# An antibody Fv against a VOC family protein from Chloroflexota

The binder covers a surface of this Chloroflexota VOC family protein where a helix lies beside a pair of strands and their adjoining loops. Its heavy chain meets mainly the strands and loops, while its light chain spans the helix and the nearer strand. All structures and binding effects described here come from prediction, with no laboratory measurement behind them.

Target sequence: MHTGMLWFDNDPRTTLNVKIQKAMDYYSKKFGRTPDICLVHPSMLDNGKRQVELGNLTIRPYRPVMPGHFWIGVEDQN

Starting binder, heavy-chain and light-chain variable domains: VH: QVKLVESGGGVVQPGRSLRLSCEASGFTVSSYQMHWVRQAPGKGLEWVAVILRLEGDTYYADSVKGRFTISRDNSKNTVFMQMDSLRAEDTAVYYCHRPLPFSLDPFDYWGQGTLVTVSS VL: DIQMTQSPSTLSASVGDRVTITCRASQFTHDFFAWYQQKPGKAPKLLIYKASTLQSGVPSRFSGSGSETHFTLTISSLQPDDVATYYCQESGLNQLTFGQGTKVEIK

Structure prediction before any mutation:
């Protein structure tokens, strides 16, 4: 079951790590759950990386999510 | 219940190799980040390597890049670390570690560690 | 990459004293900040996760606080069983980072 939200953050003063941490915090407060997946435009990830993780959050490229946007949610099917 | 058991430590000369194993039970290793963390005698904790969930991309501390390789065998539910070109500064207790998954299960796990001594 | 500066390196206090250990992160960290206790010959034990959440089975005299780049671990009344080395820890992108440790001793 997927519960997700779209989060926007293009602040040039913060790193990707900080942006994702803020999105996770907001998601957790809103839905009462810790997210486990974050989809971002491929341009937001370093070349050559297929997968990025922050703790147990998986960050994956997903072309339909526009640059500066984060689709964050839960992919747990149990 | 979750359990991590390390093995493969020992005494070796500089320039030699060792392979560490971490056998896991109570969970599927490919569903979690699995890490190696080491601690030199009398020193602090130092992160060494990670193998990511599912597809299993790997990342390393700068101090071991090019010499150490973390891997796993999902059929054996086991994580490995091949340690090549060992140096005296690699002498440490090596812990297998499953960090907090930030899910409904708020527990992390450590093995008891395996000692690697690199000396002439 | 994130750097963790932990202070003090060594702390000596009397039983019953309030003890505070600080950790400064070089970058924002929030839900991925933890405190560990380690006794000689043992694996580290998680005390606090998400900066302020007490792990199950940890005595209530331990507490964590802080956000962004400044975090503290407090022991409200030091006990002999609290003699150990304490580490702050942050989970970064594809890695973990530990502070250098604080050794807590009884006078």
């Amino acid at each position: 079951m997927h519960t997700g939200m779209l989060w926007f953050d293009n602040d040039p003063r913060t790193t990707l790590n900080v942006k994702i941490q803020k999105a996770m915090d907001y998601y957790s407060k809103k839905f009462g759950r810790t997210p486990d997946i974050c989809l971002v435009h491929p341009s937001m990830l370093d070349n050559g990386k297929r997968q990025v993780e922050l703790g147990n959050l998986t960050i994956r490229p997903y072309r339909p999510v526009m640059p500066g946007h984060f689709w964050i949610g839960v992919e747990d099917q149990n | 219940q979750v359990k991590l058991v390390e093995s493969g430590g020992g005494v070796v000369q500089p320039g030699r190799s060792l392979r560490l194993s971490c056998e896991a039970s109570g969970f599927t290793v490919s569903s979690y980040q699995m890490h190696w963390v080491r601690q030199a005698p009398g020193k602090g904790l130092e992160w060494v390597a990670v193998i990511l969930r599912l597809e299993g991309d790997t990342y390393y501390a700068d101090s071991v890049k090019g010499r150490f390789t973390i891997s796993r065998d999902n059929s054996k539910n086991t994580v490995f670390m091949q340690m090549d070109s060992l140096r005296a500064e690699d002498t440490a207790v090596y812990y297998c570690h499953r960090p907090l998954p930030f899910s409904l299960d708020p527990f992390d796990y450590w093995g008891q560690g395996t000692l690697v001594t690199v000396s002439s | 990459d994130i750097q963790m500066t932990q202070s003090p390196s060594t702390l000596s206090a009397s039983v019953g004293d309030r003890v505070t250990i600080t950790c400064r992160a070089s970058q924002f960290t929030h839900d991925f900040f933890a405190w560990y206790q380690q006794k000689p010959g043992k694996a580290p034990k998680l005390l606090i996760y998400k900066a302020s959440t007490l792990q199950s089975g940890v005595p209530s005299r331990f507490s964590g606080s802080g956000s962004e780049t400044h975090f503290t671990l407090t022991i409200s009344s030091l006990q002999p069983d609290d003699v150990a080395t304490y580490y702050c820890q942050e989970s970064g992108l594809n890695q973990l980072t530990f502070g250098q440790g604080t050794k807590v001793e009884i006078k």

Residues are numbered sequentially along each chain, without an antibody numbering scheme. Each variant is made from the best design so far, called the reference, and is compared with it.

1. The variant with light-chain H30N and S91T is predicted to perform better than the reference. In CDR-L1, H30 hydrogen-bonds to target Q21 and D25, whereas N30 rests against target V18 and Q21. In CDR-L3, S91 grazes target L54, and the slightly larger T91 also brushes target N17 and G55. Light-chain K50 gains a salt bridge to target D25. This comparison cannot divide the credit between the changes, and both are carried forward.

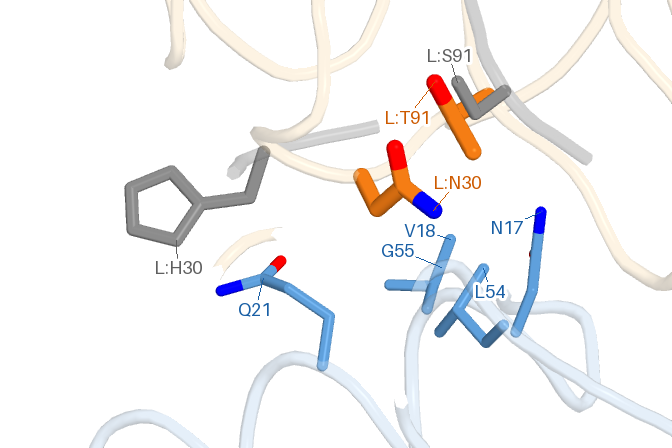
Light-chain H30N and S91T near target N17, V18, Q21 and L54, with old side chains in gray, new ones in orange and target residues in blue. Dashes in these pictures mark polar contacts in a single prediction; the discussion ignores those that don't recur across predictions.

2. Consider heavy-chain D57H: it greatly hurts predicted binding. In CDR-H2, D57 forms a salt bridge with target R50 and hydrogen-bonds with target Q51. With histidine, the model finds no reliable placement for the binder. Losing the negative charge opposite an arginine is a likely cause, and D57 stays.

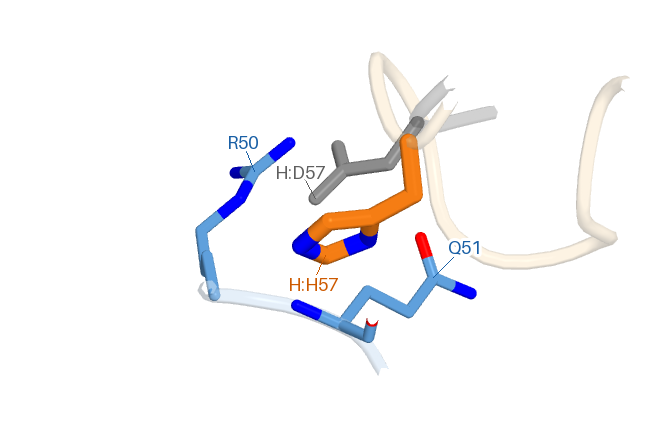
Heavy-chain D57H with target R50 and Q51.

3. With heavy-chain R53T, binding is expected to decrease sharply relative to the reference. R53 reaches from CDR-H2 to form a salt bridge with target E53 and hydrogen bonds with target N56 and T58, while its backbone bonds to target Q51 and E53. The variant has no convincing bound arrangement. Threonine is short and neutral, so it presumably cannot tie these residues together.

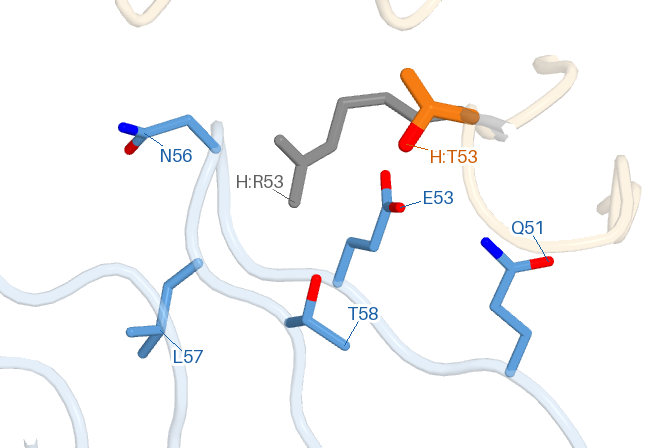
Heavy-chain R53T with target Q51, E53, N56 and T58.

4. For heavy-chain L52H together with light-chain N94L, the computed verdict is strongly detrimental. L52 lies against target Q51 and E53, and N94 hydrogen-bonds to the backbone of those same residues. The variant cannot be positioned with confidence. Leucine has no side-chain group to make asparagine's bonds, and histidine puts a polar ring in place of a nonpolar contact. Either change, or both, could be responsible, and neither is kept.

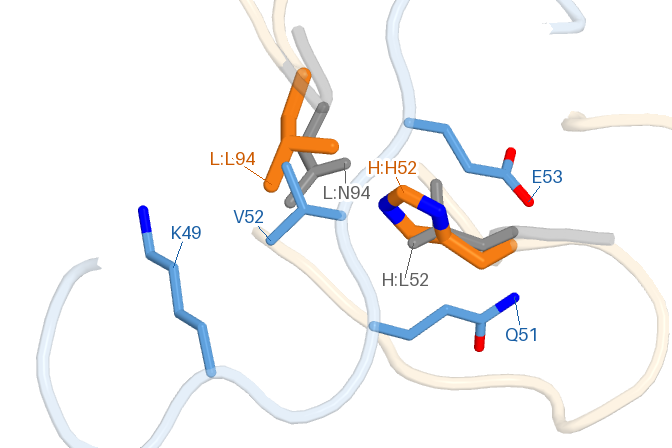
Heavy-chain L52H and light-chain N94L with target Q51, V52 and E53.

5. The light-chain G92T variant probably binds much less strongly, according to the prediction. G92, in CDR-L3, makes only glancing contact with target N17, E53 and L54, yet threonine leaves the complex poorly defined. Glycine takes little room and allows backbone angles that other residues resist, so a branched side chain may crowd the interface or distort the loop.

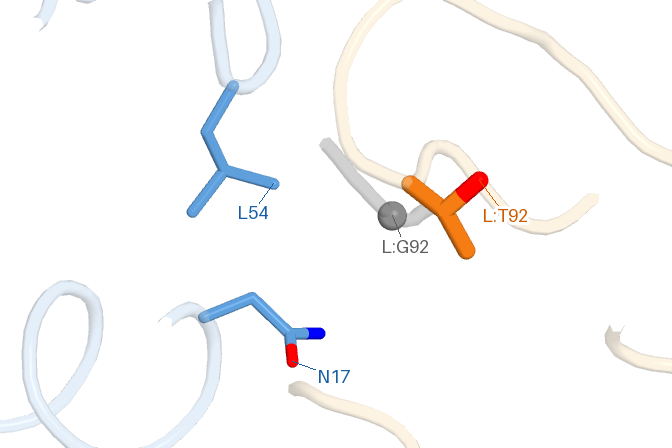
Light-chain G92T with target N17 and L54.

6. With heavy-chain L52D introduced, predicted affinity falls steeply. The leucine's contact with target Q51 and E53 gives way to an uncertain binding geometry. Aspartate offers less nonpolar surface and would bring a negative charge close to target E53. Because this change is made alone, it shows that position 52 is sensitive in its own right.

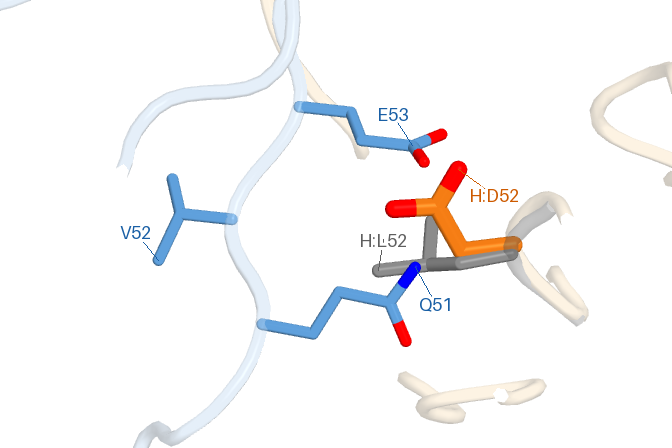
Heavy-chain L52D with target Q51, V52 and E53.

7. The heavy-chain Q33N variant is predicted to perform far worse than the reference. From CDR-H1, Q33 lies against target E53, hydrogen-bonds to it, and also bonds to the backbone of target G55. No dependable complex emerges with asparagine. The amide is retained but sits one methylene closer to the backbone, which suggests that reach matters as much as chemistry here.

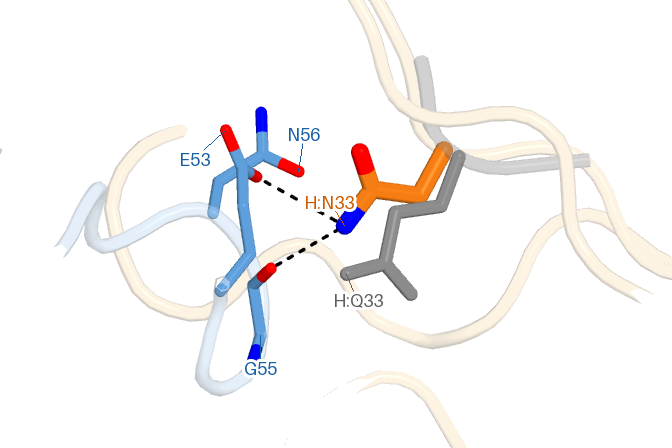
Heavy-chain Q33N with target E53, G55 and N56.

8. Take light-chain N30D and F32R together: they severely hurt predicted binding. N30 touches target V18 and Q21, and F32 covers target Q21, M24 and L54 where helix meets strand. The model cannot settle on a position for the variant. Arginine would bring charge to a largely nonpolar patch, and aspartate would add an acid near target D25, but their effects cannot be separated. Both changes are dropped.

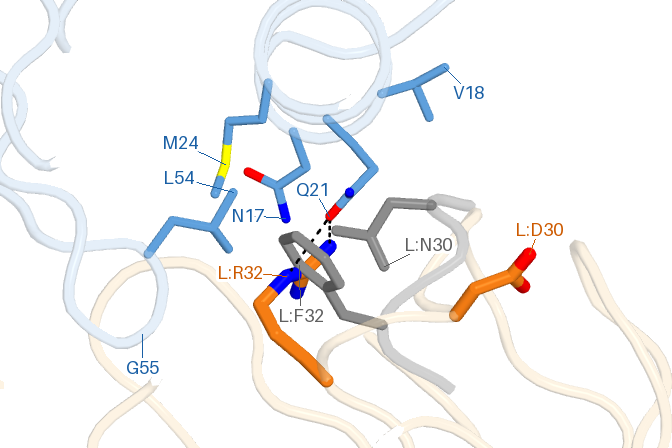
Light-chain N30D and F32R with target V18, Q21, M24 and L54.

9. With light-chain G92I, binding is expected to decrease greatly. Glycine's faint contacts with target N17, E53 and L54 again give way to an unresolved complex. Isoleucine is nonpolar and threonine polar, but both branch next to the backbone, so shape is a likelier explanation than polarity.

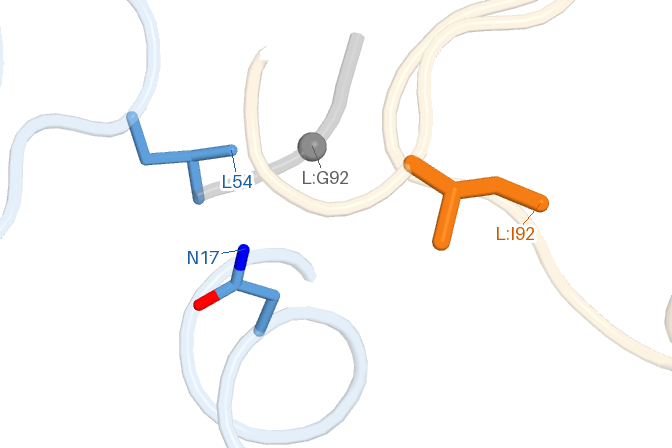
Light-chain G92I with target N17 and L54.

10. For heavy-chain R53Y, the computed verdict is highly detrimental. Arginine's links to target E53, N56 and T58 have no identifiable replacement, since the binder's placement becomes unreliable. Tyrosine is large and can hydrogen-bond, but it is rigid and uncharged. Together with R53T, this suggests that the site needs a long, flexible, positive side chain.

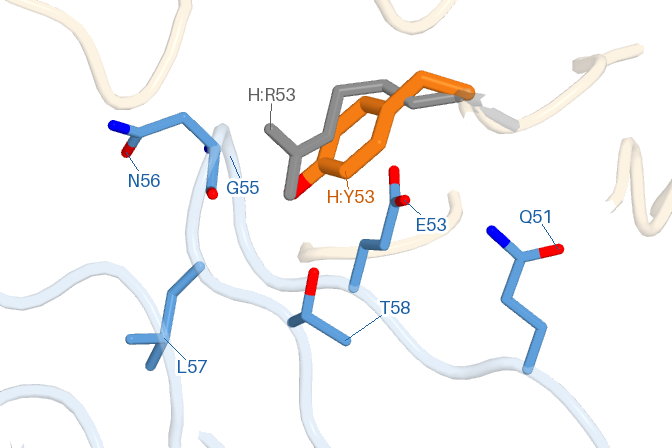
Heavy-chain R53Y with target E53, N56 and T58.

11. The light-chain N30H variant probably binds more strongly, the model indicates. N30 contacts target V18 and Q21, whereas the restored histidine lies against target Q21 and K22 and hydrogen-bonds to target D25. The backbone of light-chain F32 also gains a bond to target Q21. Histidine's longer reach along the helix plausibly explains the gain. This variant becomes the reference and differs from the start only by light-chain S91T, so the first variant's advantage can be assigned to that threonine.

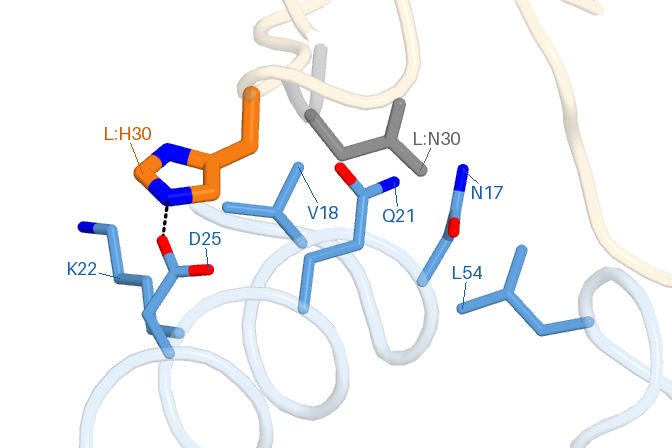
Light-chain N30H with target V18, Q21, K22 and D25.

12. With heavy-chain S103P introduced, predicted affinity falls. In CDR-H3, S103 rests against target N56, while proline contacts target M24 and T34. Its neighbors rearrange: heavy-chain F102 takes over the backbone bond to target N56 from P101, heavy-chain L104 meets target T34, and heavy-chain R53 gains a bond to target N56. Light-chain K50 loses its salt bridge to target D25. Proline's constrained backbone seems to reshape the loop at a cost that the new contacts do not repay, and S103 stays.

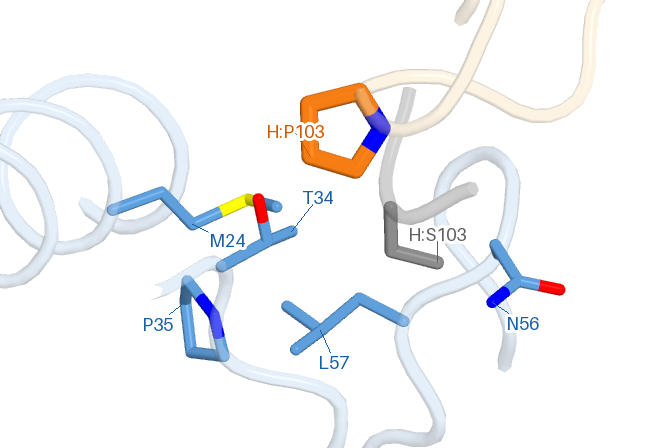
Heavy-chain S103P with target M24, T34 and N56.

13. The light-chain G92L variant is predicted to perform worse than the reference. Where glycine skims target N17, E53 and L54, leucine meets target V18, and the binder sits differently. Heavy-chain R53 gains bonds to the backbone of target G55 and L57 but loses its own backbone bond to target Q51, and heavy-chain Q33 loses its bond to target G55. Leucine branches farther out than threonine or isoleucine, which may explain its smaller penalty, but it still appears to displace the binder. Glycine is retained.

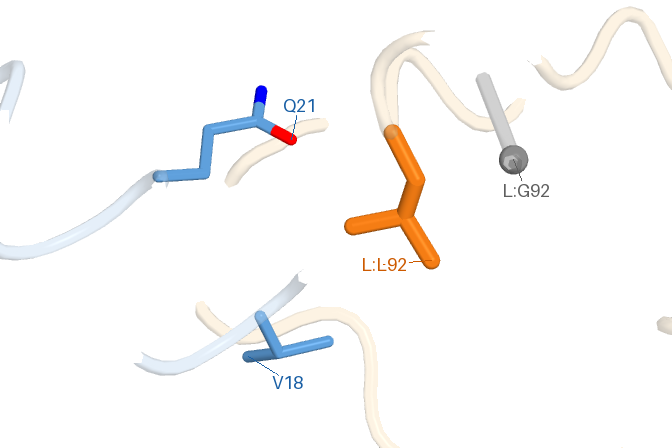
Light-chain G92L with target V18 and Q21.

14. Consider heavy-chain E55D: it badly hurts predicted binding. E55, in CDR-H2, lies against target Q51 and hydrogen-bonds to it, while the shorter aspartate scarcely reaches it. Heavy-chain R53 and D57 also lose hydrogen bonds to target Q51, although light-chain N94 gains contact with target V52. The charge is unchanged, so glutamate's length probably helps hold the loop against this part of the target.

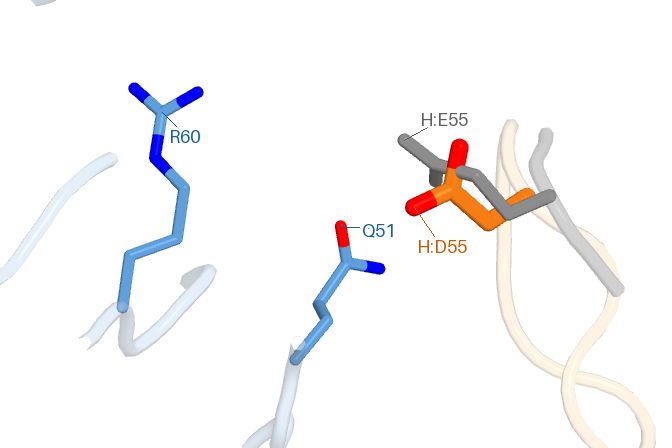
Heavy-chain E55D with target Q51 and R60.

15. With heavy-chain G56E, binding is expected to decrease markedly. G56 just brushes target Q51, and the glutamate finds no consistent partner. Heavy-chain E55 gains a salt bridge to target R50, but heavy-chain L52 loses contact with target Q51, as do the backbone hydrogen bonds from heavy-chain R53 and D57. Glycine probably permits the turn that lines these residues up, and a new salt bridge does not compensate for disturbing it.

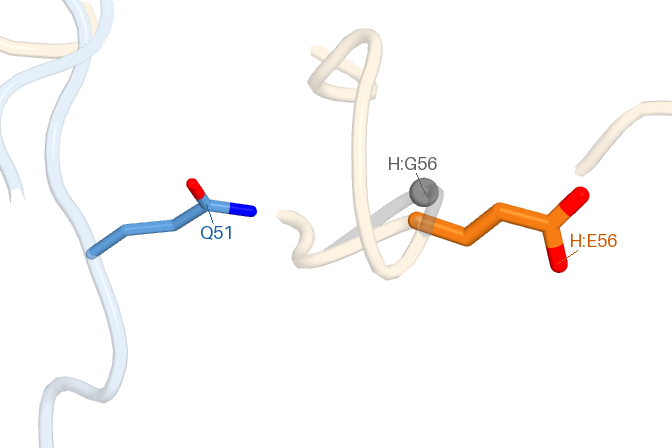
Heavy-chain G56E with target Q51.

16. For heavy-chain Q33R, the computed verdict is severely detrimental. Glutamine's bonds to target E53 and G55 give way to a complex that cannot be modelled confidently. Arginine might seem a natural partner for target E53, but heavy-chain R53 already pairs with that residue. With both shorter and longer replacements disfavored, glutamine's size and neutral amide appear well matched to the site.

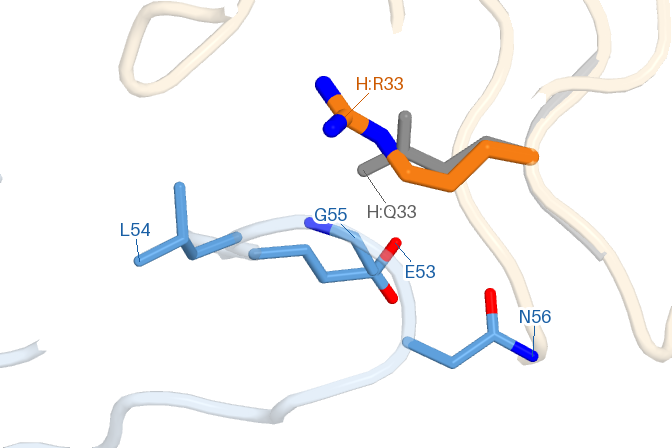
Heavy-chain Q33R with target E53, G55 and N56.

17. The light-chain L93N variant probably binds far less strongly, by the model's estimate. L93 nestles among target L16, N17, V52 and L54, bridging helix and strand. Asparagine makes a hydrogen bond to target N17 instead, and the binder moves. Heavy-chain R53 picks up bonds to the backbone of target G55 and L57, while heavy-chain Q33 and L52 lose contacts. A polar bond is apparently a poor exchange for filling this mostly hydrophobic patch.

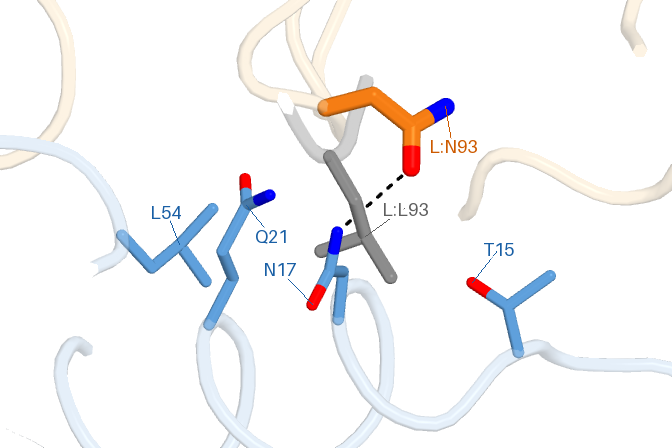
Light-chain L93N with target N17, Q21 and L54.

18. With heavy-chain L104E introduced, predicted affinity rises. L104, in CDR-H3, lies against target N56, whereas glutamate hydrogen-bonds to both the side chain and the backbone of target T34. A carboxylate can accept hydrogen bonds that leucine cannot, which likely suits this polar loop. Target R33 is nearby, but no salt bridge to it is seen. The change is kept.

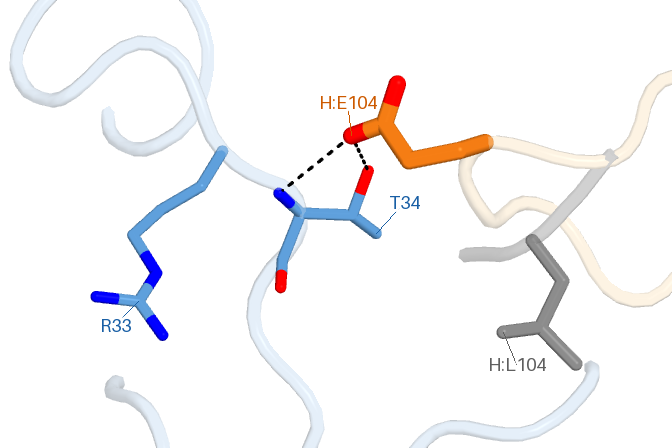
Heavy-chain L104E with target R33 and T34.

The best design overall carries light-chain S91T and heavy-chain L104E, with light-chain H30 as at the start. It is predicted to bind far better than the starting Fv, although confidence in its modelled interface is only moderate. In this complex the backbone of light-chain T91 hydrogen-bonds to target N17; how the added methyl group helps is not clear from the contacts.

Final binder: VH: QVKLVESGGGVVQPGRSLRLSCEASGFTVSSYQMHWVRQAPGKGLEWVAVILRLEGDTYYADSVKGRFTISRDNSKNTVFMQMDSLRAEDTAVYYCHRPLPFSEDPFDYWGQGTLVTVSS VL: DIQMTQSPSTLSASVGDRVTITCRASQFTHDFFAWYQQKPGKAPKLLIYKASTLQSGVPSRFSGSGSETHFTLTISSLQPDDVATYYCQETGLNQLTFGQGTKVEIK

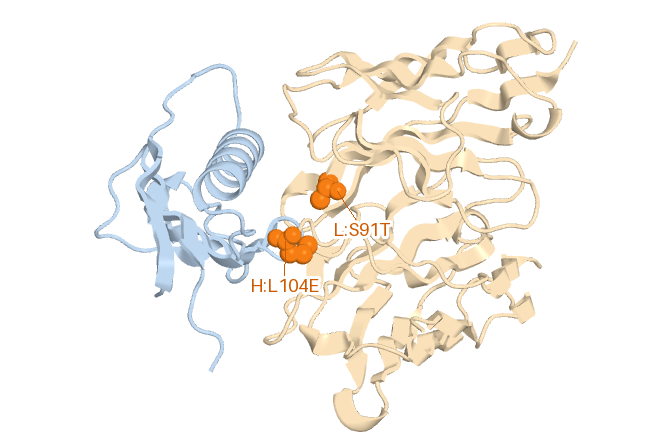
The whole final complex, with the target in pale blue, the binder in pale orange and the side chains that differ from the start as orange spheres.

Along the target segment from R50 to T58, the predictions favor polar side chains of precise length and charge. Heavy-chain R53 and Q33 engage target E53, heavy-chain D57 pairs with target R50, and heavy-chain E55 reaches target Q51, with a nonpolar leucine alongside at heavy-chain 52. Light-chain N94 bonds to the backbone of this segment, though its contribution is never tested alone.

Between helix and strand, the predictions favor leucine at light-chain 93, against target L16, V52 and L54, and threonine at light-chain 91. Light-chain F32 covers target M24 and L54, but it too is changed only as part of a pair. Toward the edges, the preferred residues form hydrogen bonds: histidine at light-chain 30 for target D25, and glutamate at heavy-chain 104 for target T34.

The predictions argue against shortening heavy-chain Q33 or E55, removing the charge of heavy-chain R53 or D57, making heavy-chain L52 or light-chain L93 polar, and placing arginine at heavy-chain 33 or proline at heavy-chain 103. They also favor keeping glycine at heavy-chain 56 and light-chain 92, positions that make little contact themselves but appear to let their neighbors fit.